Mutating a helical minibinder against a GNAT family N-acetyltransferase

The starting design was a 71-residue minibinder that laid its first two helices against a GNAT family N-acetyltransferase from Actinomycetes. All structures and effects on binding described here were computed, not measured, and may be mistaken.

Target sequence: MGMSVTISAATDHDAEQILKLQYLCYQGEAELYGDYSIAPLTQTLAELRAELAAGCVLVARLGEEVVGSVRGAAGPEGTAVISGMIVHPRMQRHGLGGRLLAAVEARLAGEGATRFRLATGHRNEGNLRLYRKWGYVQVAGEQVTRKLTLVTLEKEPERETAASGAREGAPAEAALATSR

Starting binder sequence: MTLKEFLLAVPDFEIMRFAYQELLKLRGGGTREAAERLVAEADRRMREKGLSESERREVKRMIREVFEDMQ

Backbone model:
Amino acid sequence: MGMSVTISAATDHDAEQILKLQYLCYQGEAELYGDYSIAPLTQTLAELRAELAAGCVLVARLGEEVVGSVRGAAGPEGTAVISGMIVHPRMQRHGLGGRLLAAVEARLAGEGATRFRLATGHRNEGNLRLYRKWGYVQVAGEQVTRKLTLVTLEKEPERETAASGAREGAPAEAALATSR
Amino acid sequence: MTLKEFLLAVPDFEIMRFAYQELLKLRGGGTREAAERLVAEADRRMREKGLSESERREVKRMIREVFEDMQ
């Protein structure tokens, strides 16, 4: 019996499961950085429902169960922000994070995005590995607390491939290409 | 019982969310008295929602176990 995971747009009826999964998935992050007041752990159901109504939230479902989710939002100059990547612990290492990432990128590109941006904590090793595997390059790092440096990564969709675009160079620091 | 296990174990979303948020406040230095006040309020909310005595007893037990795990 093959149970398959489907990925589709979230609707209002998914809100409770998404929020529950979000609380679950961010427990480890809160412990890692010593901060249980982070927004994913305190978001209200009403706030989440407002995000769902605004549009680009995808869920991964196994039957009726939500086992993953990711969010995307359009931003200035064709840069879309991807956030809220969560995968149920029992589904990790099954490629679901990559499937969610590909799906949200396709949706955002179809809506006109020419660049994707995301951020993760510097000690979120699994996230960093996933994003780098999928073509993301670090463009900034900023220490936001004693224990947390946020790493910002970006990727351009197929209009400009990494192989042909000598995207410079230093993934480091403050080299934000937002103006161009 | 860990907070993660609690999140997975309580089926009623509103009760789970209320208790989860109050337990988070206690992680920073809650007292046993505060935990018992949380248990009592959770019980009142569960009664208002019509949960059975056995369901309420199980949730109250879990809240106490999560609090003790935080010690």
């Amino acid at each position: 019996m093959g149970m398959s995971v489907t990925i589709s747009a979230a609707t209002d009826h998914d809100a409770e499961q998404i929020l529950k999964l979000q609380y679950l998935c961010y427990q480890g992050e809160a412990e890692l950085y010593g901060d249980y007041s982070i927004a994913p752990l305190t978001q209200t159901l009403a706030e989440l429902r407002a995000e769902l109504a605004a549009g680009c939230v995808l869920v991964a479902r196994l039957g009726e169960e939500v086992v993953g989710s990711v969010r995307g939002a359009a931003g200035p100059e064709g840069t879309a922000v991807i956030s809220g990547m969560i995968v149920h612990p029992r589904m990790q290492r099954h490629g679901l994070g990559g499937r969610l990432l590909a799906a949200v990128e396709a949706r955002l590109a179809g809506e006109g995005a020419t660049r994707f941006r995301l951020a993760t904590g510097h000690r979120n090793e699994g996230n960093l590995r996933l994003y780098r595997k999928w073509g993301y390059v670090q463009v900034a790092g900023e220490q936001v607390t004693r224990k947390l440096t946020l790493v910002t990564l970006e990727k351009e969709p197929e209009r400009e491939t990494a192989a042909s675009g000598a995207r410079e160079g230093a993934p480091a620091e403050a080299a934000l290409a937002t103006s161009r | 019982m860990t907070l993660k296990e609690f999140l997975l174990a309580v089926p009623d979303f509103e009760i789970m969310r209320f208790a989860y948020q109050e337990l988070l406040k206690l992680r920073g230095g809650g007292t046993r008295e505060a935990a018992e006040r949380l248990v009592a309020e959770a019980d009142r909310r569960m009664r208002e929602k019509g949960l059975s005595e056995s369901e309420r007893r199980e949730v109250k037990r879990m809240i106490r176990e999560v609090f003790e795990d935080m010690q």

From helix 1, the binder's Lys4, Leu7 and Leu8 covered a helical stretch of the target bearing Lys20, Tyr23, Leu24 and Gln27. Helix 2 ran across the site, with binder Phe13 against target Glu16, Leu19 and Leu45 at one end, and binder Leu24 and Arg27 against the target's loop residue Tyr36 at the other. In between, binder Met16 rested on target Lys20, while binder Arg17 and Tyr20 met target Tyr23.

1. Y20P replaced the binder tyrosine in helix 2 that lay against target Tyr23 and hydrogen-bonded to target Gln27. Predicted affinity decreased sharply, and the starting sequence remained the working design. The variant could not be placed on the target with confidence. Proline removes both the aromatic ring and a backbone NH, so it probably cost packing and disturbed the helix as well.

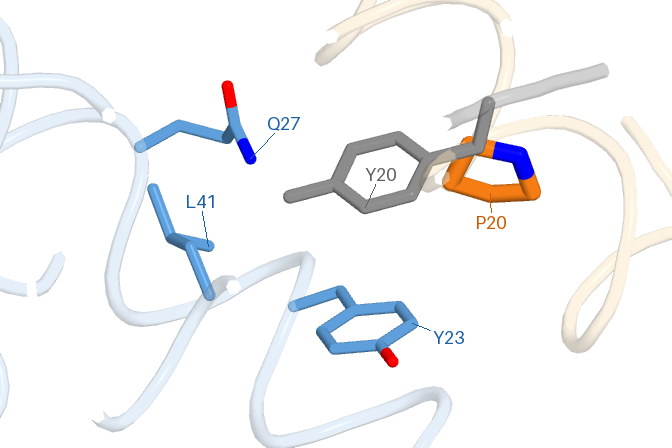
Y20P beside target Tyr23, Gln27 and Leu41, with the old side chain in gray, the new one in orange and target residues in blue. In every panel, a dashed line is a polar contact in that particular model; the description keeps to bonds found in a majority of the models.

2. P11Q changed a proline in the loop between binder helices 1 and 2, where it had no persistent contact with the target. This variant outperformed the start in silico and became the working design. Gln11 made no lasting contact either, so the interface does not explain the gain. A more flexible loop may have let the two helices settle more comfortably.

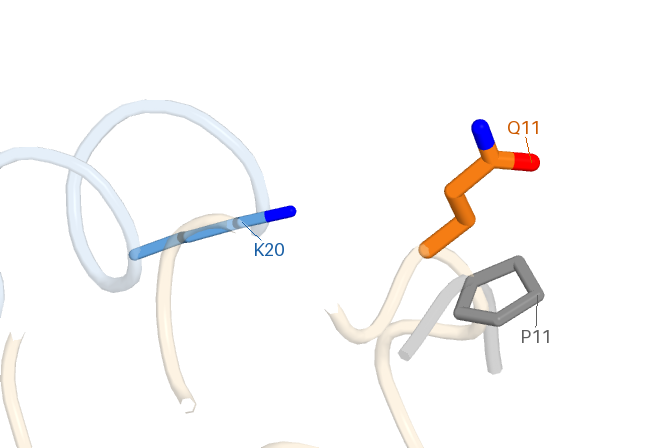
P11Q in the binder, shown with target Lys20.

3. K4R exchanged one positive side chain for another in helix 1, where the lysine leaned on target Leu24. Predicted affinity was essentially unchanged, and the binder kept Lys4. Arginine leaned on the same leucine, which suggests that the aliphatic stem common to both residues mattered more than the kind of charged tip.

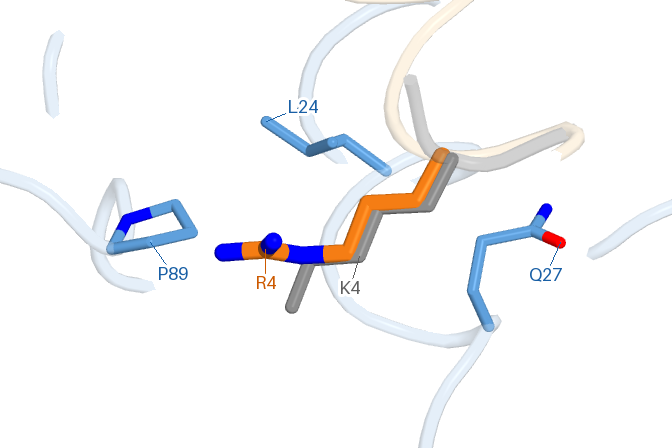
K4R with target Leu24, Gln27 and Pro89.

4. Y20F took the hydroxyl off binder Tyr20, which in the working design sat against target Tyr23 and hydrogen-bonded to the backbone of target Leu41. Predicted affinity increased, and the mutation was carried forward. Phe20 packed against target Tyr23, Gln27 and Leu41. Nearby, binder Leu3 replaced binder Leu7 on target Gln27, binder Arg17 gained a hydrogen bond to the backbone of target Thr42, and binder Gln21 lost its bond to target Tyr23. The site seems to suit a plain ring, perhaps because the hydroxyl's bond did not repay the cost of taking it out of water.

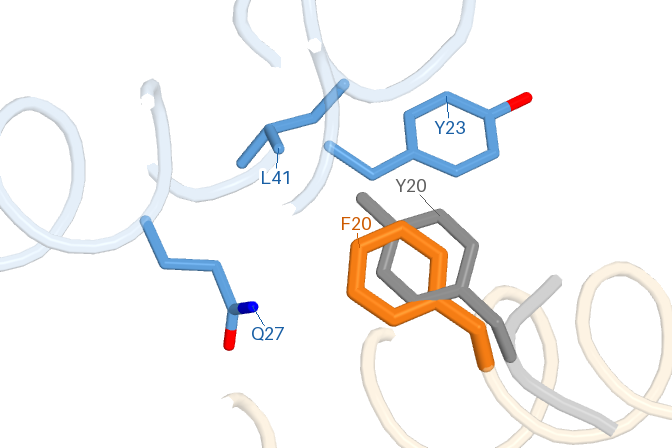
Y20F among target Tyr23, Gln27 and Leu41.

5. F13A and R27Y altered both ends of helix 2. Binder Phe13 had nestled among target Glu16, Leu19 and Leu45, while binder Arg27 had both touched and hydrogen-bonded to target Tyr36. In silico the pair underperformed the working design by a wide margin and was dropped. No reliable binding arrangement emerged. Shrinking a phenylalanine to alanine would plausibly leave a hydrophobic patch uncovered, but this variant cannot separate that effect from the loss of the arginine.

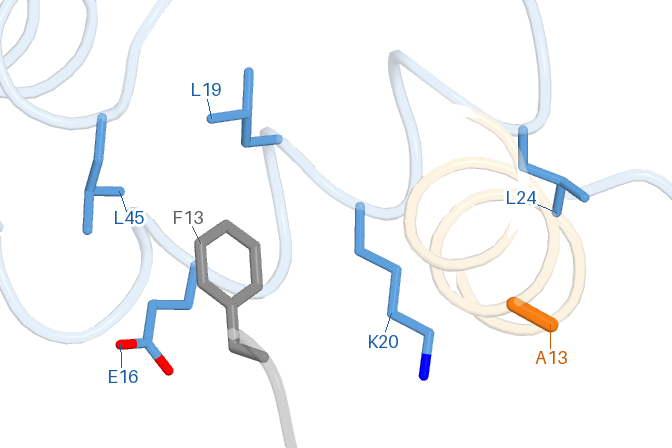
F13A, with the variant superimposed on the earlier design's pose, near target Glu16, Leu19, Lys20 and Leu45.

6. L8K and F13Y came together. Binder Leu8 only grazed target Lys20 and Leu24, whereas binder Phe13 lay against target Glu16, Leu19 and Leu45. The result was a large decrease in predicted affinity, and neither mutation was kept. The binder's position was too uncertain to read contacts from. The added hydroxyl may have been unwelcome beside the target leucines, or the new lysine may have been repelled by target Lys20.

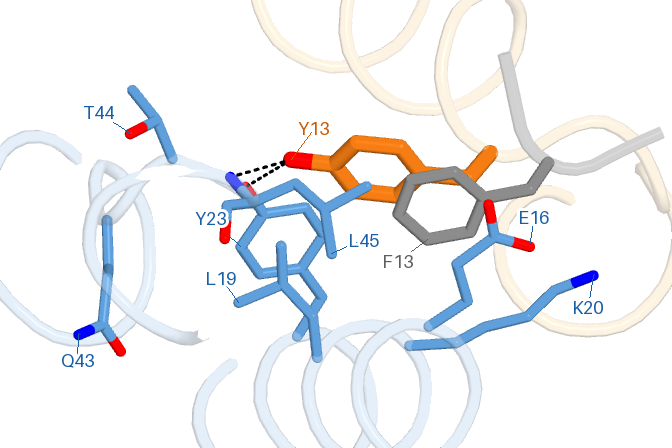
F13Y and its surroundings, including target Glu16, Leu19, Tyr23 and Leu45.

7. F13K, made alone, put a flexible, positive side chain where the binder's ring had met target Glu16, Leu19 and Leu45. It heavily underperformed in silico, so Phe13 stayed. There was again no dependable model of the complex, and this time the loss could be assigned to position 13. Lysine could in principle pair with target Glu16, but that apparently was no substitute for a ring against the leucines.

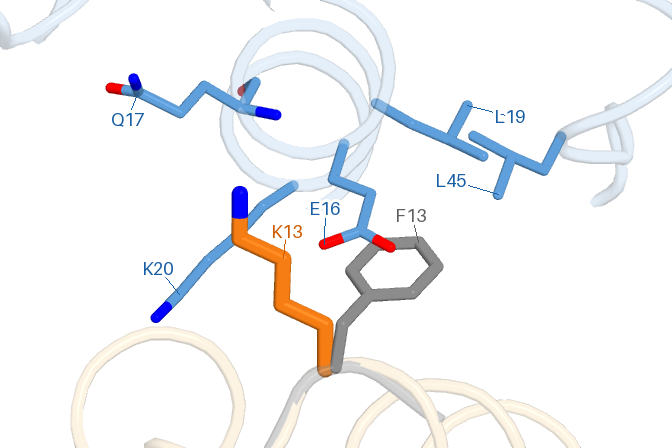
F13K, overlaid on the earlier design's pose, with target Glu16, Gln17, Leu19, Lys20 and Leu45.

8. R17E reversed a charge in helix 2, and D43E lengthened an acidic side chain in helix 3. Binder Arg17 had touched target Tyr23 and Thr44 and hydrogen-bonded to that tyrosine and to the backbone of target Thr42 and Gln43; binder Asp43 had no regular target partner. Predicted affinity increased, and both mutations entered the working design. Glu17 hydrogen-bonded to the backbone of target Leu45, while Glu43 stayed out of the interface. Binder Gln21 regained its bond to target Tyr23 and touched target Thr42, and binder Leu24 reached target Leu41, although the backbone of binder Leu7 lost its bond to target Lys20. Target Leu45 lies where a loop turns into a helix, and exposed NH groups at such places welcome a carboxylate. That makes R17E the likelier contributor, though it was not tested alone.

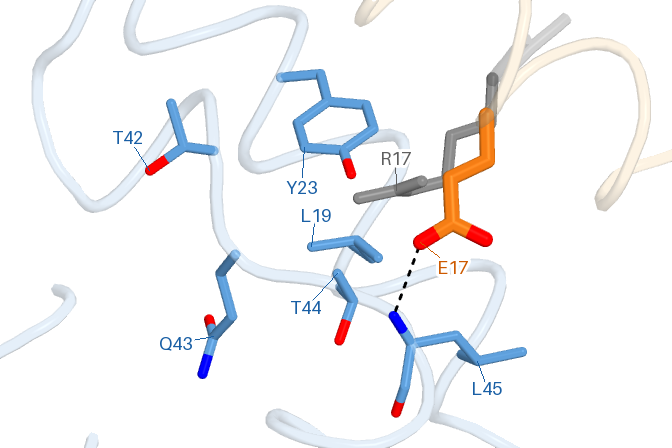
R17E alongside target Tyr23, Thr42, Gln43, Thr44 and Leu45.

9. F13E placed a carboxylate at the binder position that contacted target Glu16, Leu19 and Leu45. Predicted affinity decreased steeply, and the working design was left as it was. The variant found no convincing seat on the target. Repulsion from target Glu16 may have contributed, but since lysine fared poorly too, the simpler inference is that this patch needs a nonpolar partner.

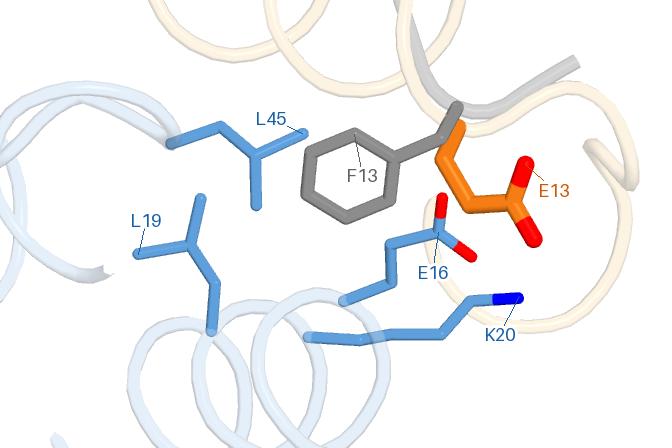
F13E with target Glu16, Leu19, Lys20 and Leu45.

10. L7Y introduced an aromatic ring into helix 1, where the binder leucine had packed against target Lys20, Tyr23 and Leu24. The variant greatly underperformed the working design in silico and was set aside. Tyr7 kept target Lys20 and Leu24 but no longer touched target Tyr23. Binder Lys4 also came off target Leu24, while binder Phe13 picked up target Lys20. The tyrosine was probably too bulky to fit between the helices as leucine had.

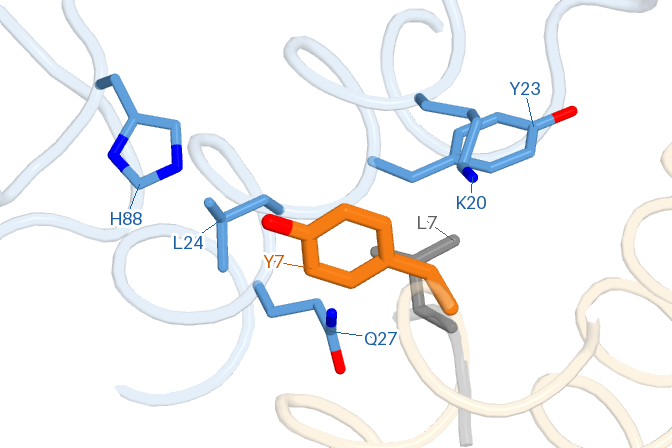
L7Y facing target Lys20, Tyr23, Leu24, Gln27 and His88.

11. L7Y was then combined with L24I. Binder Leu7 had contacted target Lys20, Tyr23 and Leu24, and the binder's own Leu24 had rested on target Tyr36 and Leu41. A large decrease in predicted affinity followed, and both mutations were discarded. Tyr7 again lost target Tyr23, and binder Phe13 again touched target Lys20, whereas Ile24 preserved the leucine's partners. L7Y alone had been enough for a loss of this kind, so little can be concluded about the isoleucine except that it offered no rescue.

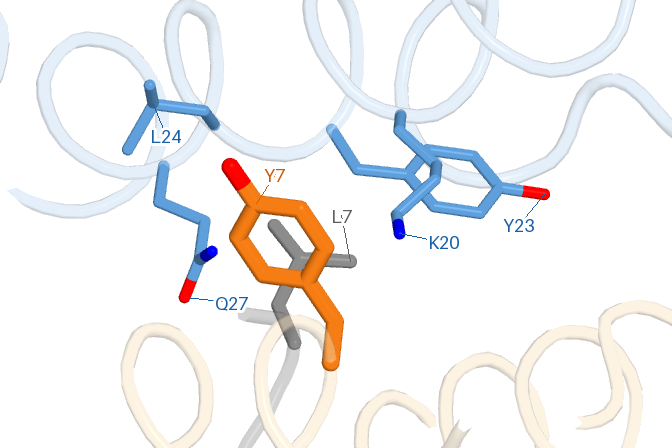
L7Y in the double variant, with target Lys20, Tyr23, Leu24 and Gln27.

12. L3Y enlarged a helix 1 residue that touched target Gln27, and G28E added a side chain at a binder loop position with no stable target contact. Together they outperformed the working design in silico, and both were adopted. Tyr3 spanned target Gln27 and Tyr36, binder Phe20 gave up its contact with that glutamine, and Glu28 found no consistent partner. The ring's extra reach to target Tyr36 is an appealing explanation, although an effect of Glu28 on the binder's own loop cannot be excluded.

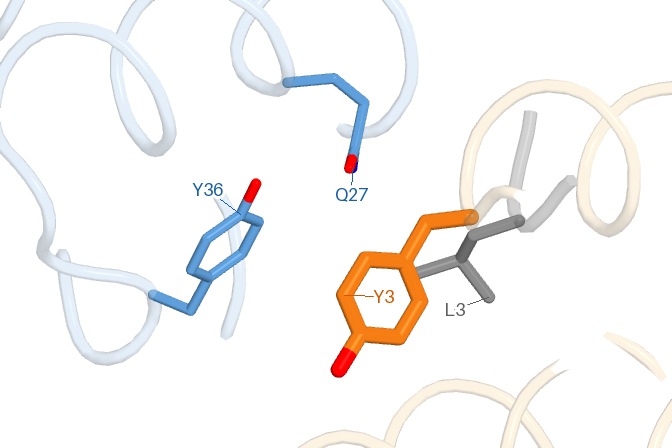
L3Y next to target Gln27 and Tyr36.

13. E17L substituted a hydrophobic side chain for the binder glutamate that touched target Leu45 and hydrogen-bonded to its backbone. Predicted affinity decreased greatly, so Glu17 was retained. Leu17 lay against target Tyr23 instead. Binder Met16 lost its contact with that tyrosine, and binder Gln21 lost both its bond to the backbone of target Leu41 and its packing on target Thr42. A leucine side chain cannot hydrogen-bond to the target backbone, as arginine and glutamate each had, and the neighboring contacts seem to have loosened as a result.

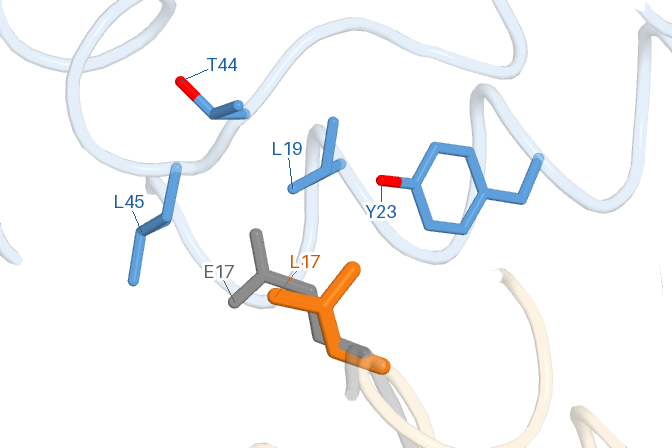
E17L with target Leu19, Tyr23, Thr44 and Leu45.

14. Q21R put a longer, charged residue in the middle of helix 2. The binder glutamine had hydrogen-bonded to target Tyr23 and the backbone of target Leu41 while resting on target Thr42. In silico this variant underperformed severely and was not taken further. Arg21 exchanged those interactions for a bond to the backbone of target Thr42 and contact with target Thr44. Glutamine's compact amide can both donate and accept hydrogen bonds, which probably let it bridge the tyrosine and the loop in a way that arginine could not.

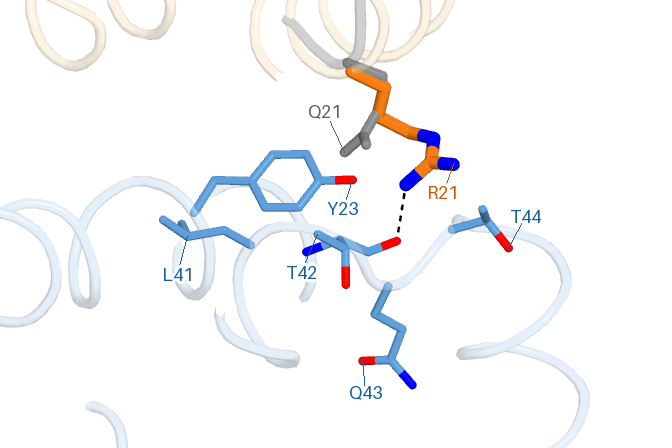
Q21R beside target Tyr23 and the stretch from Leu41 to Thr44.

15. Y3W and F13W enlarged two binder aromatics, Tyr3 on target Gln27 and Tyr36, and Phe13 on target Glu16, Leu19 and Leu45. Predicted affinity decreased by a wide margin, and neither tryptophan was kept. Trp3 held on to target Gln27 but lost Tyr36. Trp13 retained the phenylalanine's partners and added target Lys20, while binder Met16 came off that lysine and binder Leu8 came off target Leu24. The larger rings may have displaced their neighbors, though the blame cannot be divided between them.

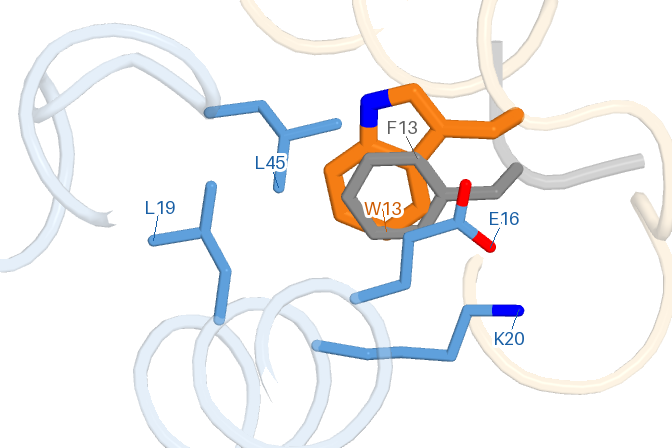
F13W among target Glu16, Leu19, Lys20 and Leu45.

16. L7I moved the branch point of the binder side chain that, in the working design, lay on target Tyr23 and Leu24. The two designs performed about equally in silico, and Leu7 stayed. Ile7 kept those partners and also touched target Lys20, which binder Met16 no longer reached. Set beside the tyrosine variants, this suggests that position 7 accepts a medium aliphatic residue that maintains contact with target Tyr23.

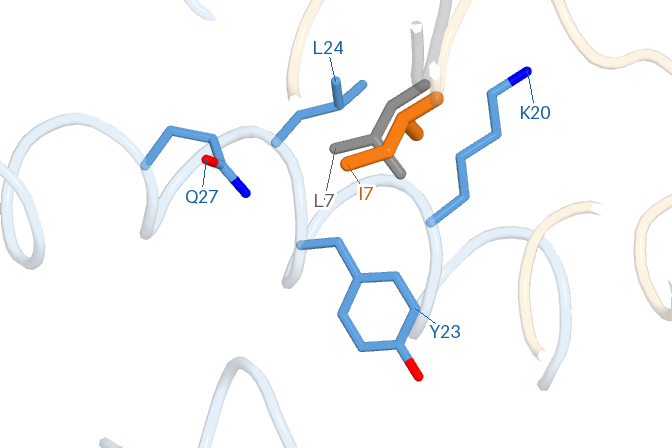
L7I facing target Lys20, Tyr23, Leu24 and Gln27.

17. K4N and L24V shortened two binder side chains. Binder Lys4 had only brushed target Leu24 and Gln27, while binder Leu24 had packed against target Tyr36 and Leu41. The variant strongly underperformed in silico, leaving the working design unchanged. Asn4 touched target Leu24, and Val24 kept target Tyr36 but fell short of Leu41. Binder Leu8 and Met16 lost target Leu24 and Lys20, respectively, binder Gln21 gained a bond to the backbone of target Gln43, and binder Glu28 came close to the like-charged target Asp35. Thinner packing and charge repulsion could both have contributed, and neither mutation was tested separately.

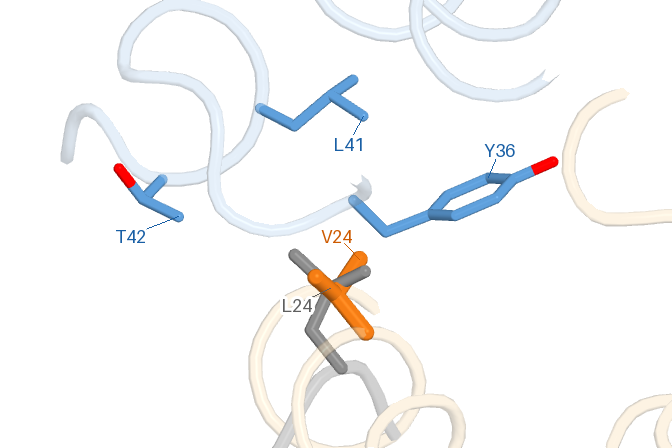
L24V with target Tyr36, Leu41 and Thr42.

The best design overall was variant 12, which carried L3Y, P11Q, R17E, Y20F, G28E and D43E. It far outperformed the starting design in silico, and its interface was predicted with confidence.

Final binder sequence: MTYKEFLLAVQDFEIMEFAFQELLKLREGGTREAAERLVAEAERRMREKGLSESERREVKRMIREVFEDMQ

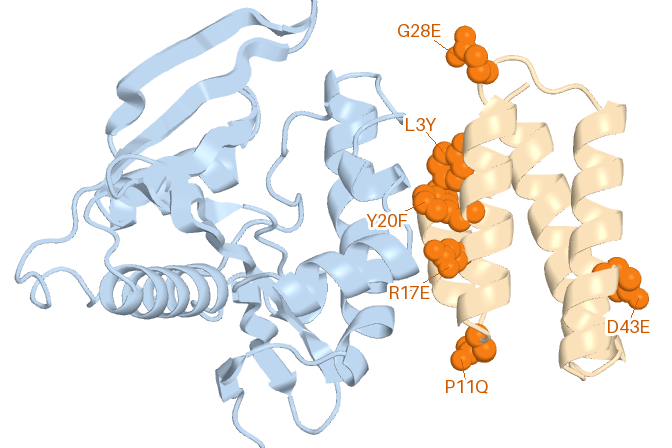
The whole final complex, with the target in pale blue, the binder in pale orange and the side chains that differ from the start as orange spheres.

For this target, the predictions favor a binder whose second helix carries closely fitted nonpolar side chains: phenylalanine at 13 against target Glu16, Leu19 and Leu45, phenylalanine at 20 against target Tyr23 and Leu41, and leucine at 24 spanning target Tyr36 and Leu41. Beside these they favor polar groups that meet the target backbone, with binder Glu17 bonding to target Leu45 and binder Gln21 linking target Leu41 to the side chain of target Tyr23. On helix 1, leucine or isoleucine suits position 7, and tyrosine at 3 probably helps by reaching target Tyr36. Binder Leu8, Met16 and Arg27 complete the modelled interface, lysine and arginine serve equally at 4, and glutamine is preferred to proline at loop position 11.

The predictions argue against either charge at binder position 13, proline at 20, tyrosine at 7, leucine at 17 and arginine at 21. Alanine or a larger ring at 13, tryptophan at 3 and valine at 24 also look risky, although each was seen only alongside another mutation.